# Fitting a nanobody to a helical face of a bacterial monooxygenase

The site on this bacterial antibiotic biosynthesis monooxygenase is largely helical, mixing alanine and glycine with larger hydrophobic residues and a few charges. Helices spend most of their backbone hydrogen bonds internally, so the chemical problem is to complement an uneven surface of side chains without burying unpaired polar groups. All structures and binding effects described here come from computation, and none is an experimental finding.

Target sequence: MITLNVFFQVNPAKRPAFLSLLNTMVQESNKETGCSFYQLWQCQNDENSYALIENWDDKAALSAHQKTPHWIAFNDAVNGYLTHDYDEHHYTEIAR

Starting nanobody, 112 residues: EVQLVESGGGLVQAGGSLRLSCVASGITIDDGMMAWYRQPPGNERDWVATIVLDDTTYADSVKGRFTVSRDNAKNTLYLQMNSLEPEDTATYYCWDALASIWGQGTLVTVSS

Numbering runs sequentially along each chain, without an antibody numbering scheme. Every mutation is in the nanobody, and each design is built on and compared with the best design so far. Initially that is the starting sequence, which has no reliable placement on the target, so its residues have no dependable contacts.

## CDR1 and CDR2

The first design, p.Met33Ala, cuts a flexible hydrophobic side chain in CDR1 down to a methyl group. The result is a predicted loss. Alanine offers less surface to bury, but the placement remains uncertain, so that explanation is tentative.

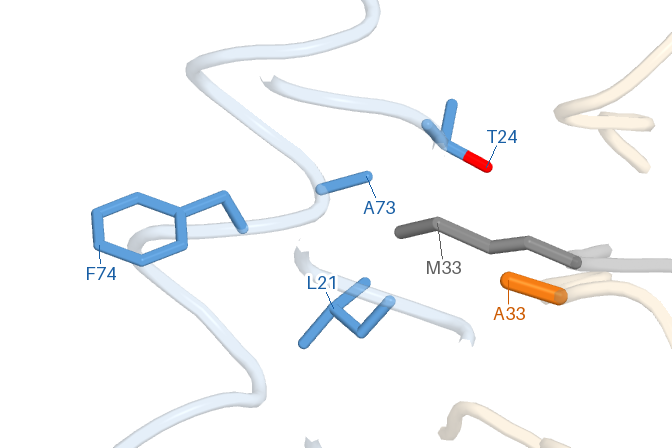
Close-up of p.Met33Ala near target Leu21, Thr24, Ala73 and Phe74, with the old side chain gray, the new one orange and target residues blue. The close-ups each come from a single predicted structure, whose polar contacts are dashed; only those that persist from model to model count as bonds in the text.

In CDR2, p.Leu53Phe exchanges a branched aliphatic side chain for an aromatic ring. This design comes out behind in the prediction. It has no settled orientation on the target, leaving no contacts to explain why.

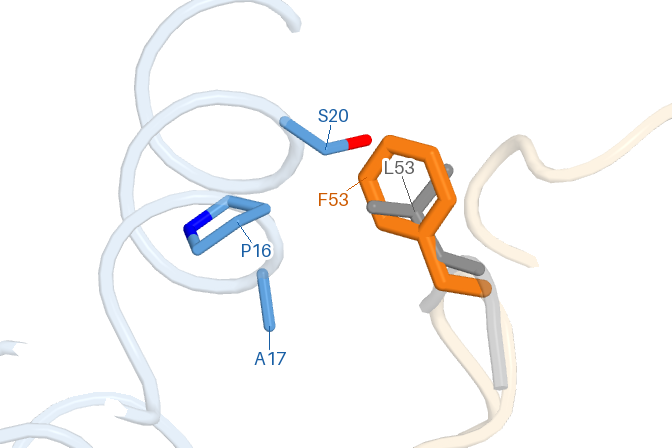
The p.Leu53Phe mutation with target Pro16, Ala17 and Ser20.

Further along that loop, p.Thr56Ile keeps the branch at the beta carbon and removes the hydroxyl. Predicted binding is essentially unchanged, and the docking is still unresolved. The mutation is not carried forward.

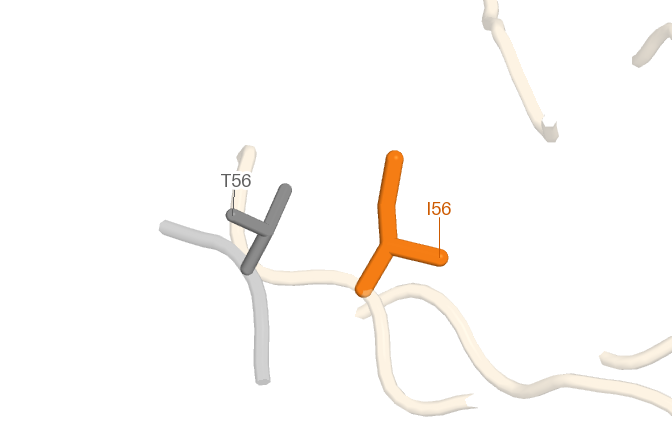
The p.Thr56Ile mutation, with no target residue near enough to draw.

The pair p.Asp55Tyr + p.Leu98Ile replaces a CDR2 carboxylate with a phenol and shifts the branch point of a CDR3 side chain. Together they are predicted to weaken binding. No trustworthy interface emerges, and the two effects cannot be separated.

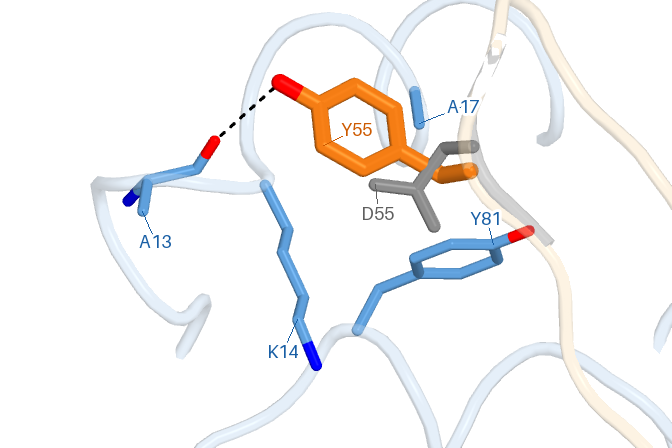
The p.Asp55Tyr mutation beside target Ala13, Lys14, Ala17 and Tyr81.

With p.Val52Leu + p.Thr56Ile, CDR2 gains a carbon at one position and loses a hydroxyl at another. The design falls behind in the prediction. Since Ile56 alone makes little difference, Leu52 is the likelier cause, though the uncertain placement offers no mechanism.

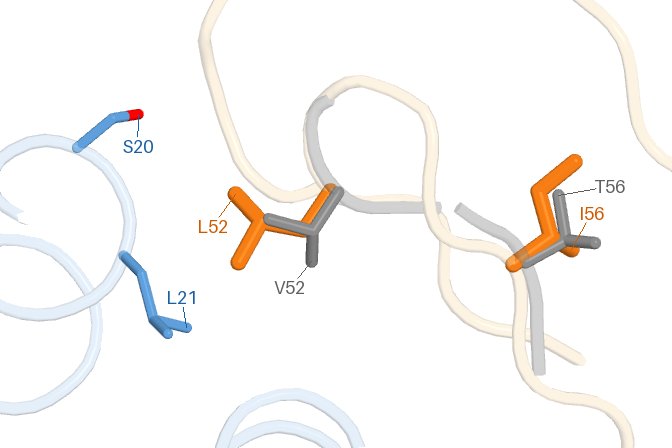
The p.Val52Leu + p.Thr56Ile design with the previous binder superimposed, showing target Ser20 and Leu21.

Next, p.Val52Trp + p.Thr57Tyr puts two large aromatics in place of two compact CDR2 residues. This gives a predicted loss, again without a dependable complex. The added bulk may be hard to accommodate, but neither ring can be singled out.

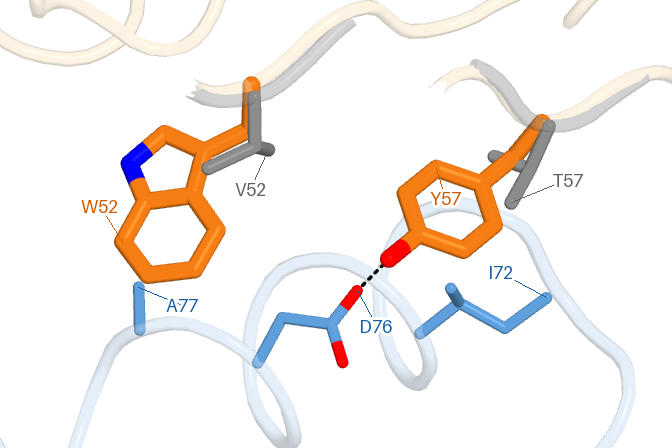
The p.Val52Trp + p.Thr57Tyr design with the previous binder superimposed, showing target Ile72, Asp76 and Ala77.

## Side chains across the three loops

In CDR3, p.Ala97Tyr extends a methyl group into a phenolic side chain. It is predicted to weaken binding. The nanobody's position stays ambiguous, so the structure supplies no reason.

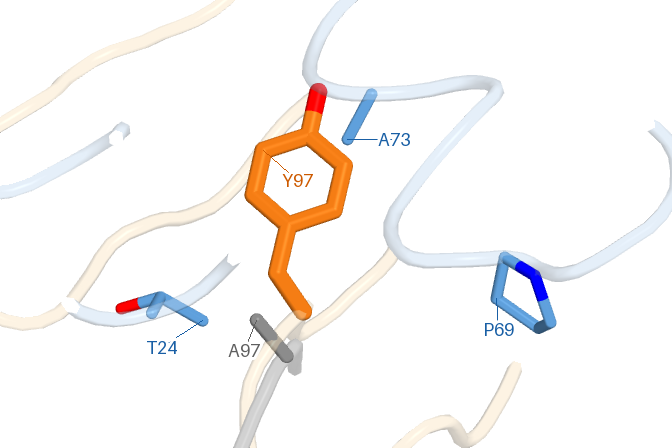
The p.Ala97Tyr mutation with target Thr24, Pro69 and Ala73.

Back in CDR1, p.Met33Val substitutes a shorter, branched hydrophobe. The prediction is about level, the docking remains uncertain, and methionine stays. Valine may preserve some useful nonpolar surface that alanine lacks.

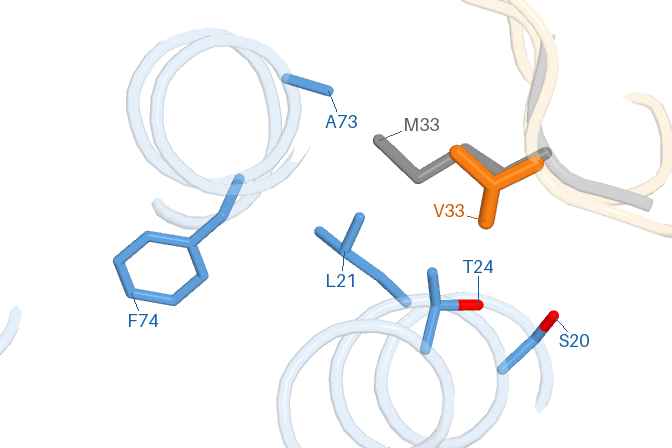
The p.Met33Val mutation among target Ser20, Leu21, Thr24, Ala73 and Phe74.

The combination p.Asp55Glu + p.Ala97Arg lengthens the acidic CDR2 side chain by one methylene and adds a positive charge to CDR3. It comes out behind in the prediction, with no credible interface. Both designs that enlarge Ala97 have now lost ground, although here the second mutation clouds the comparison.

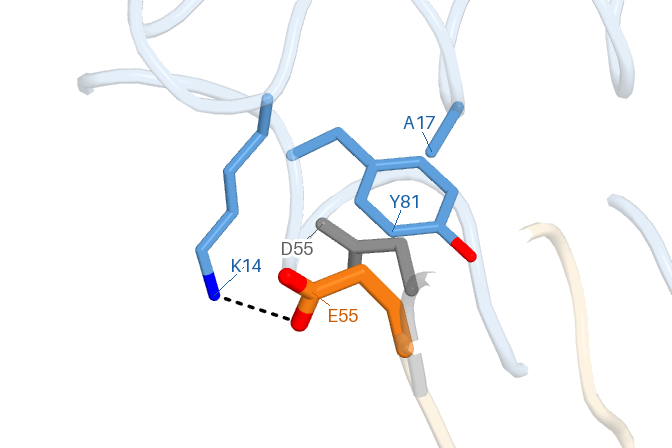
The p.Asp55Glu mutation near target Lys14, Ala17 and Tyr81.

On its own, p.Asp55Met trades the carboxylate for a longer, neutral thioether. The outcome is a predicted loss. The charge might matter, but with the placement unresolved there are no contacts to support that idea.

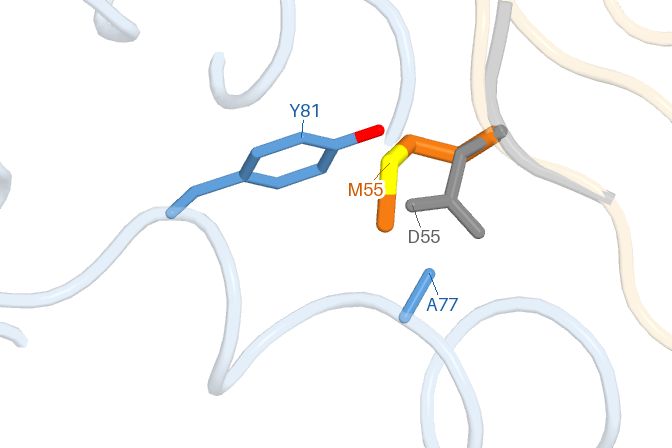
The p.Asp55Met mutation with the previous binder superimposed, showing target Ala77 and Tyr81.

The pair p.Asp55Glu + p.Leu98Ser combines the longer acid in CDR2 with a small polar residue in place of the CDR3 leucine. The predicted gain is large, and this becomes the best design so far, now with a well-defined position on the target. Glu55 lies against target Lys14, Ala17 and Tyr81, with a backbone hydrogen bond to Tyr81, while Ser98 makes no persistent target contact.

Glutamate's extra reach plausibly suits this spot, and its charge is compatible with the neighboring lysine. Yet Glu55 also appears in the losing design with Arg97, and removing Leu98 could relieve an obstruction or change the loop's shape. Neither mutation is tested alone, so the credit belongs to the pair.

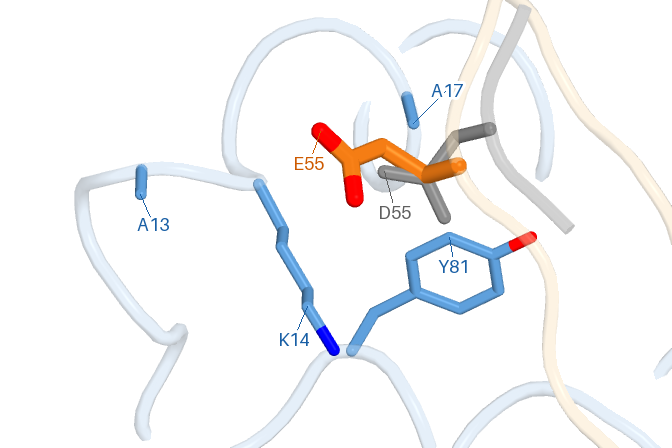
The p.Asp55Glu mutation with target Ala13, Lys14, Ala17 and Tyr81.

## The CDR2 contact surface

The mutation p.Thr57Val changes a threonine that rests on target Gly80 and Tyr81. It is predicted to strengthen binding greatly and joins Glu55 and Ser98 in the best design so far. Val57 keeps both contacts and adds target Ala77. Valine has nearly the shape of threonine, with a methyl in place of the hydroxyl, so it probably fits the same nonpolar space without the cost of stripping water from a polar group.

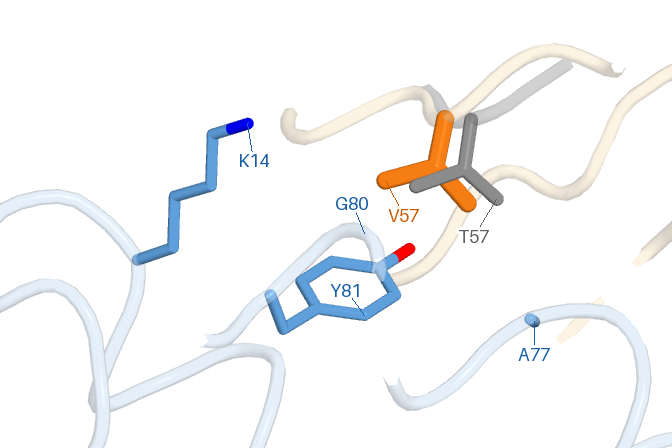
The p.Thr57Val mutation with target Lys14, Ala77, Gly80 and Tyr81.

Two CDR2 residues change in p.Thr50Lys + p.Leu53Ile: Thr50 touches target Ala77, and Leu53 covers target Pro16 and Ala17. This design comes out far behind in the prediction, and the defined binding orientation disappears. A long, charged lysine could be difficult to house against a nonpolar patch, but this design alone cannot assign the blame.

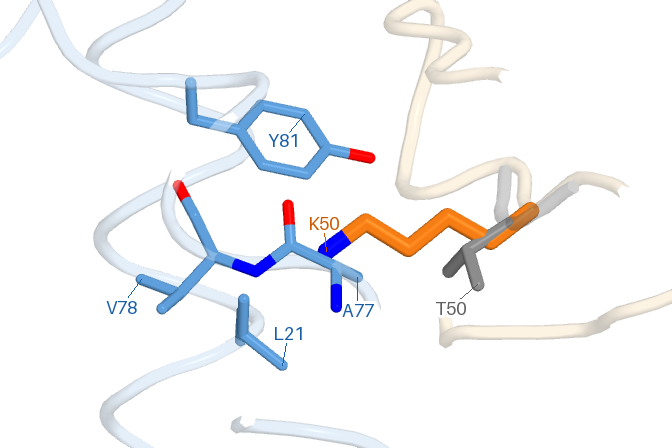
The p.Thr50Lys mutation overlaid on the earlier complex, with target Leu21, Ala77, Val78 and Tyr81.

Taken alone, p.Leu53Ile rearranges the side chain that meets target Pro16 and Ala17. There is no appreciable predicted change, and leucine is retained. Ile53 holds on to Pro16 but not Ala17, suggesting that the latter contact is dispensable here. This tolerance also points to Lys50 as the main liability in the preceding design.

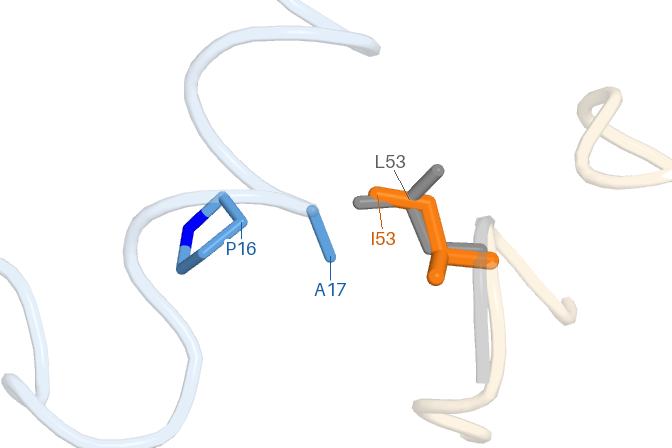
The p.Leu53Ile mutation beside target Pro16 and Ala17.

With p.Val57Leu, one carbon is added to the residue contacting target Ala77, Gly80 and Tyr81. A large predicted loss follows. Leu57 touches the same three residues, but the nanobody's framework Trp47 loses its contact with target Ala77. The longer side chain may prop the surfaces apart, so keeping the same neighbors need not mean keeping the same fit.

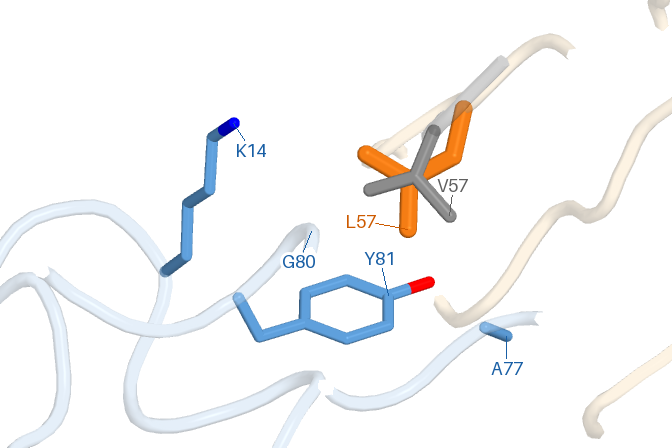
The p.Val57Leu mutation with target Lys14, Ala77, Gly80 and Tyr81.

At the threonine facing target Ala77, p.Thr50Phe introduces an uncharged ring. It is predicted to weaken binding severely, and the nanobody can no longer be placed reliably. Lysine and phenylalanine differ in chemistry but are both much larger than threonine, which makes lack of room the simplest shared explanation.

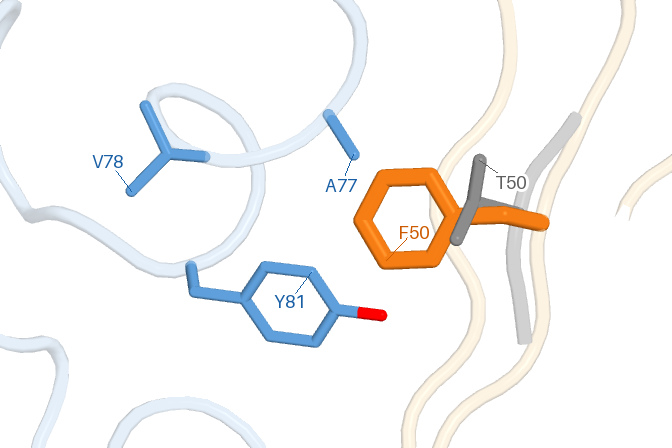
The p.Thr50Phe mutation overlaid on the earlier complex, with target Ala77, Val78 and Tyr81.

## Binder positions 33 and 57

In CDR1, p.Met33Trp places an indole where methionine contacts target Leu21 and Ala73. This yields a predicted gain, and Trp33 is carried into the best design so far. It keeps both contacts and reaches target Thr24, Met25 and Phe74, while Trp95 in CDR3 picks up target His70. The broad ring probably fills a hydrophobic space between helices that methionine only partly occupies. That fits the earlier loss with alanine, although the level result with valine cautions against a simple rule of size.

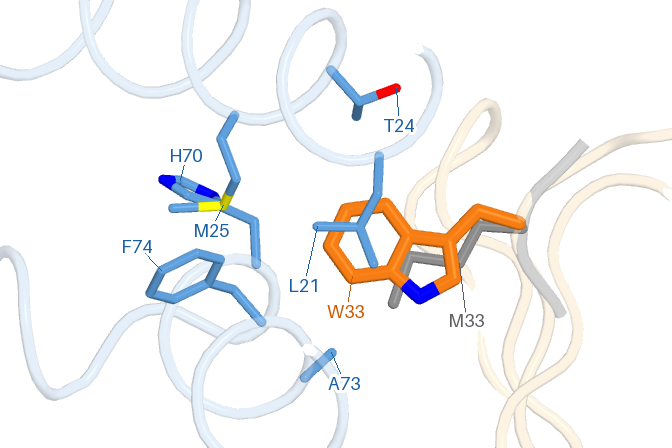
The p.Met33Trp mutation among target Leu21, Thr24, Met25, His70, Ala73 and Phe74.

The same indole enters CDR2 with p.Val57Trp, replacing the valine seated on target Ala77, Gly80 and Tyr81. The design finishes far behind in the prediction and has no dependable docking geometry. If leucine already strains this space, tryptophan is likely much too large for it.

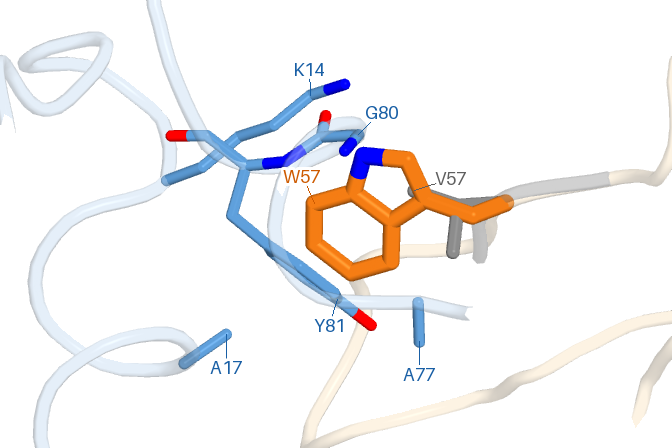
The p.Val57Trp mutation overlaid on the earlier complex, with target Lys14, Ala17, Ala77, Gly80 and Tyr81.

The mutation p.Val57Phe presents a single aromatic ring to the same three target residues that valine touches. The predicted loss is large. Phe57 keeps target Gly80 and Tyr81 but gives up Ala77. Elsewhere, binder Tyr37 no longer rests against target Asp76, and the backbone hydrogen bond between binder Glu55 and target Tyr81 is gone. A new hydrogen bond from binder Ser100 to target Glu28 does not make up the difference. The ring seems to shift the whole nanobody, consistent with a tight size limit at this position.

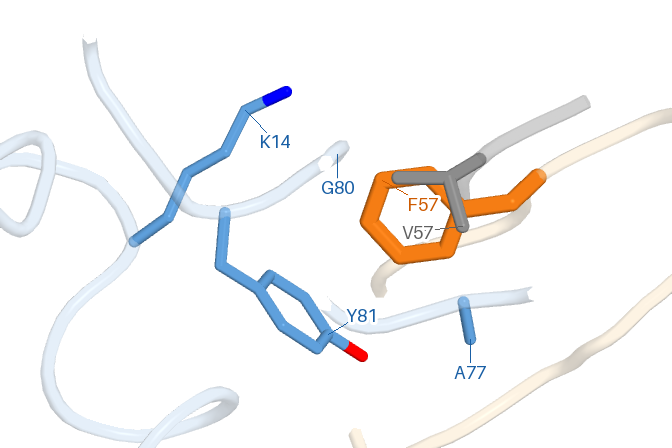
The p.Val57Phe mutation with target Lys14, Ala77, Gly80 and Tyr81.

## The assembled interface

The best design overall is p.Met33Trp + p.Asp55Glu + p.Thr57Val + p.Leu98Ser. It comes out far ahead of the starting nanobody in the prediction, and its interface is modelled with confidence.

Final sequence: EVQLVESGGGLVQAGGSLRLSCVASGITIDDGWMAWYRQPPGNERDWVATIVLDETVYADSVKGRFTVSRDNAKNTLYLQMNSLEPEDTATYYCWDASASIWGQGTLVTVSS

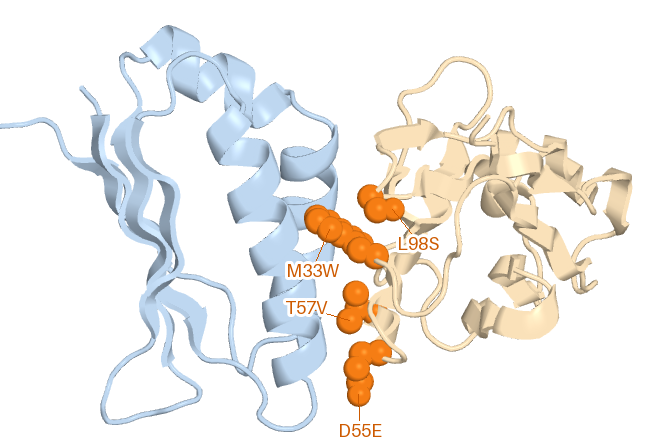
The whole final complex, with the target pale blue, the binder pale orange and side chains that differ from the start as orange spheres.

## What this target wants from a binder

The predictions favor hydrophobic side chains sized to their particular spaces. Binder position 33 does best with tryptophan, spanning target Leu21, Thr24, Met25, Ala73 and Phe74. Position 57 does best with compact, nonpolar valine against target Ala77, Gly80 and Tyr81, and position 50 with its small threonine beside target Ala77. Glutamate at 55, next to target Lys14 and Tyr81, is favored in combination with serine at 98.

Several original residues complete the modelled interface. Binder Val52 meets target Ala17, Leu21 and Tyr81, while position 53 accepts leucine or isoleucine at target Pro16. Framework Tyr37 hydrogen-bonds to target Asp76, framework Trp47 covers target Asp76 and Ala77, and CDR3 Trp95 lies against target Pro69, His70 and Ala73. These three aromatics are never mutated, so their importance is inferred from contacts alone.

The predictions argue most strongly against extra bulk at binder positions 50 and 57, where even the step from Val57 to leucine is costly. Enlarging 52 or 97 also looks unfavorable, though that evidence comes from poorly placed designs, most carrying a second mutation. Of the positions tried, only 33 rewards a large ring, while those facing target Ala77 favor short side chains that let the two surfaces sit close.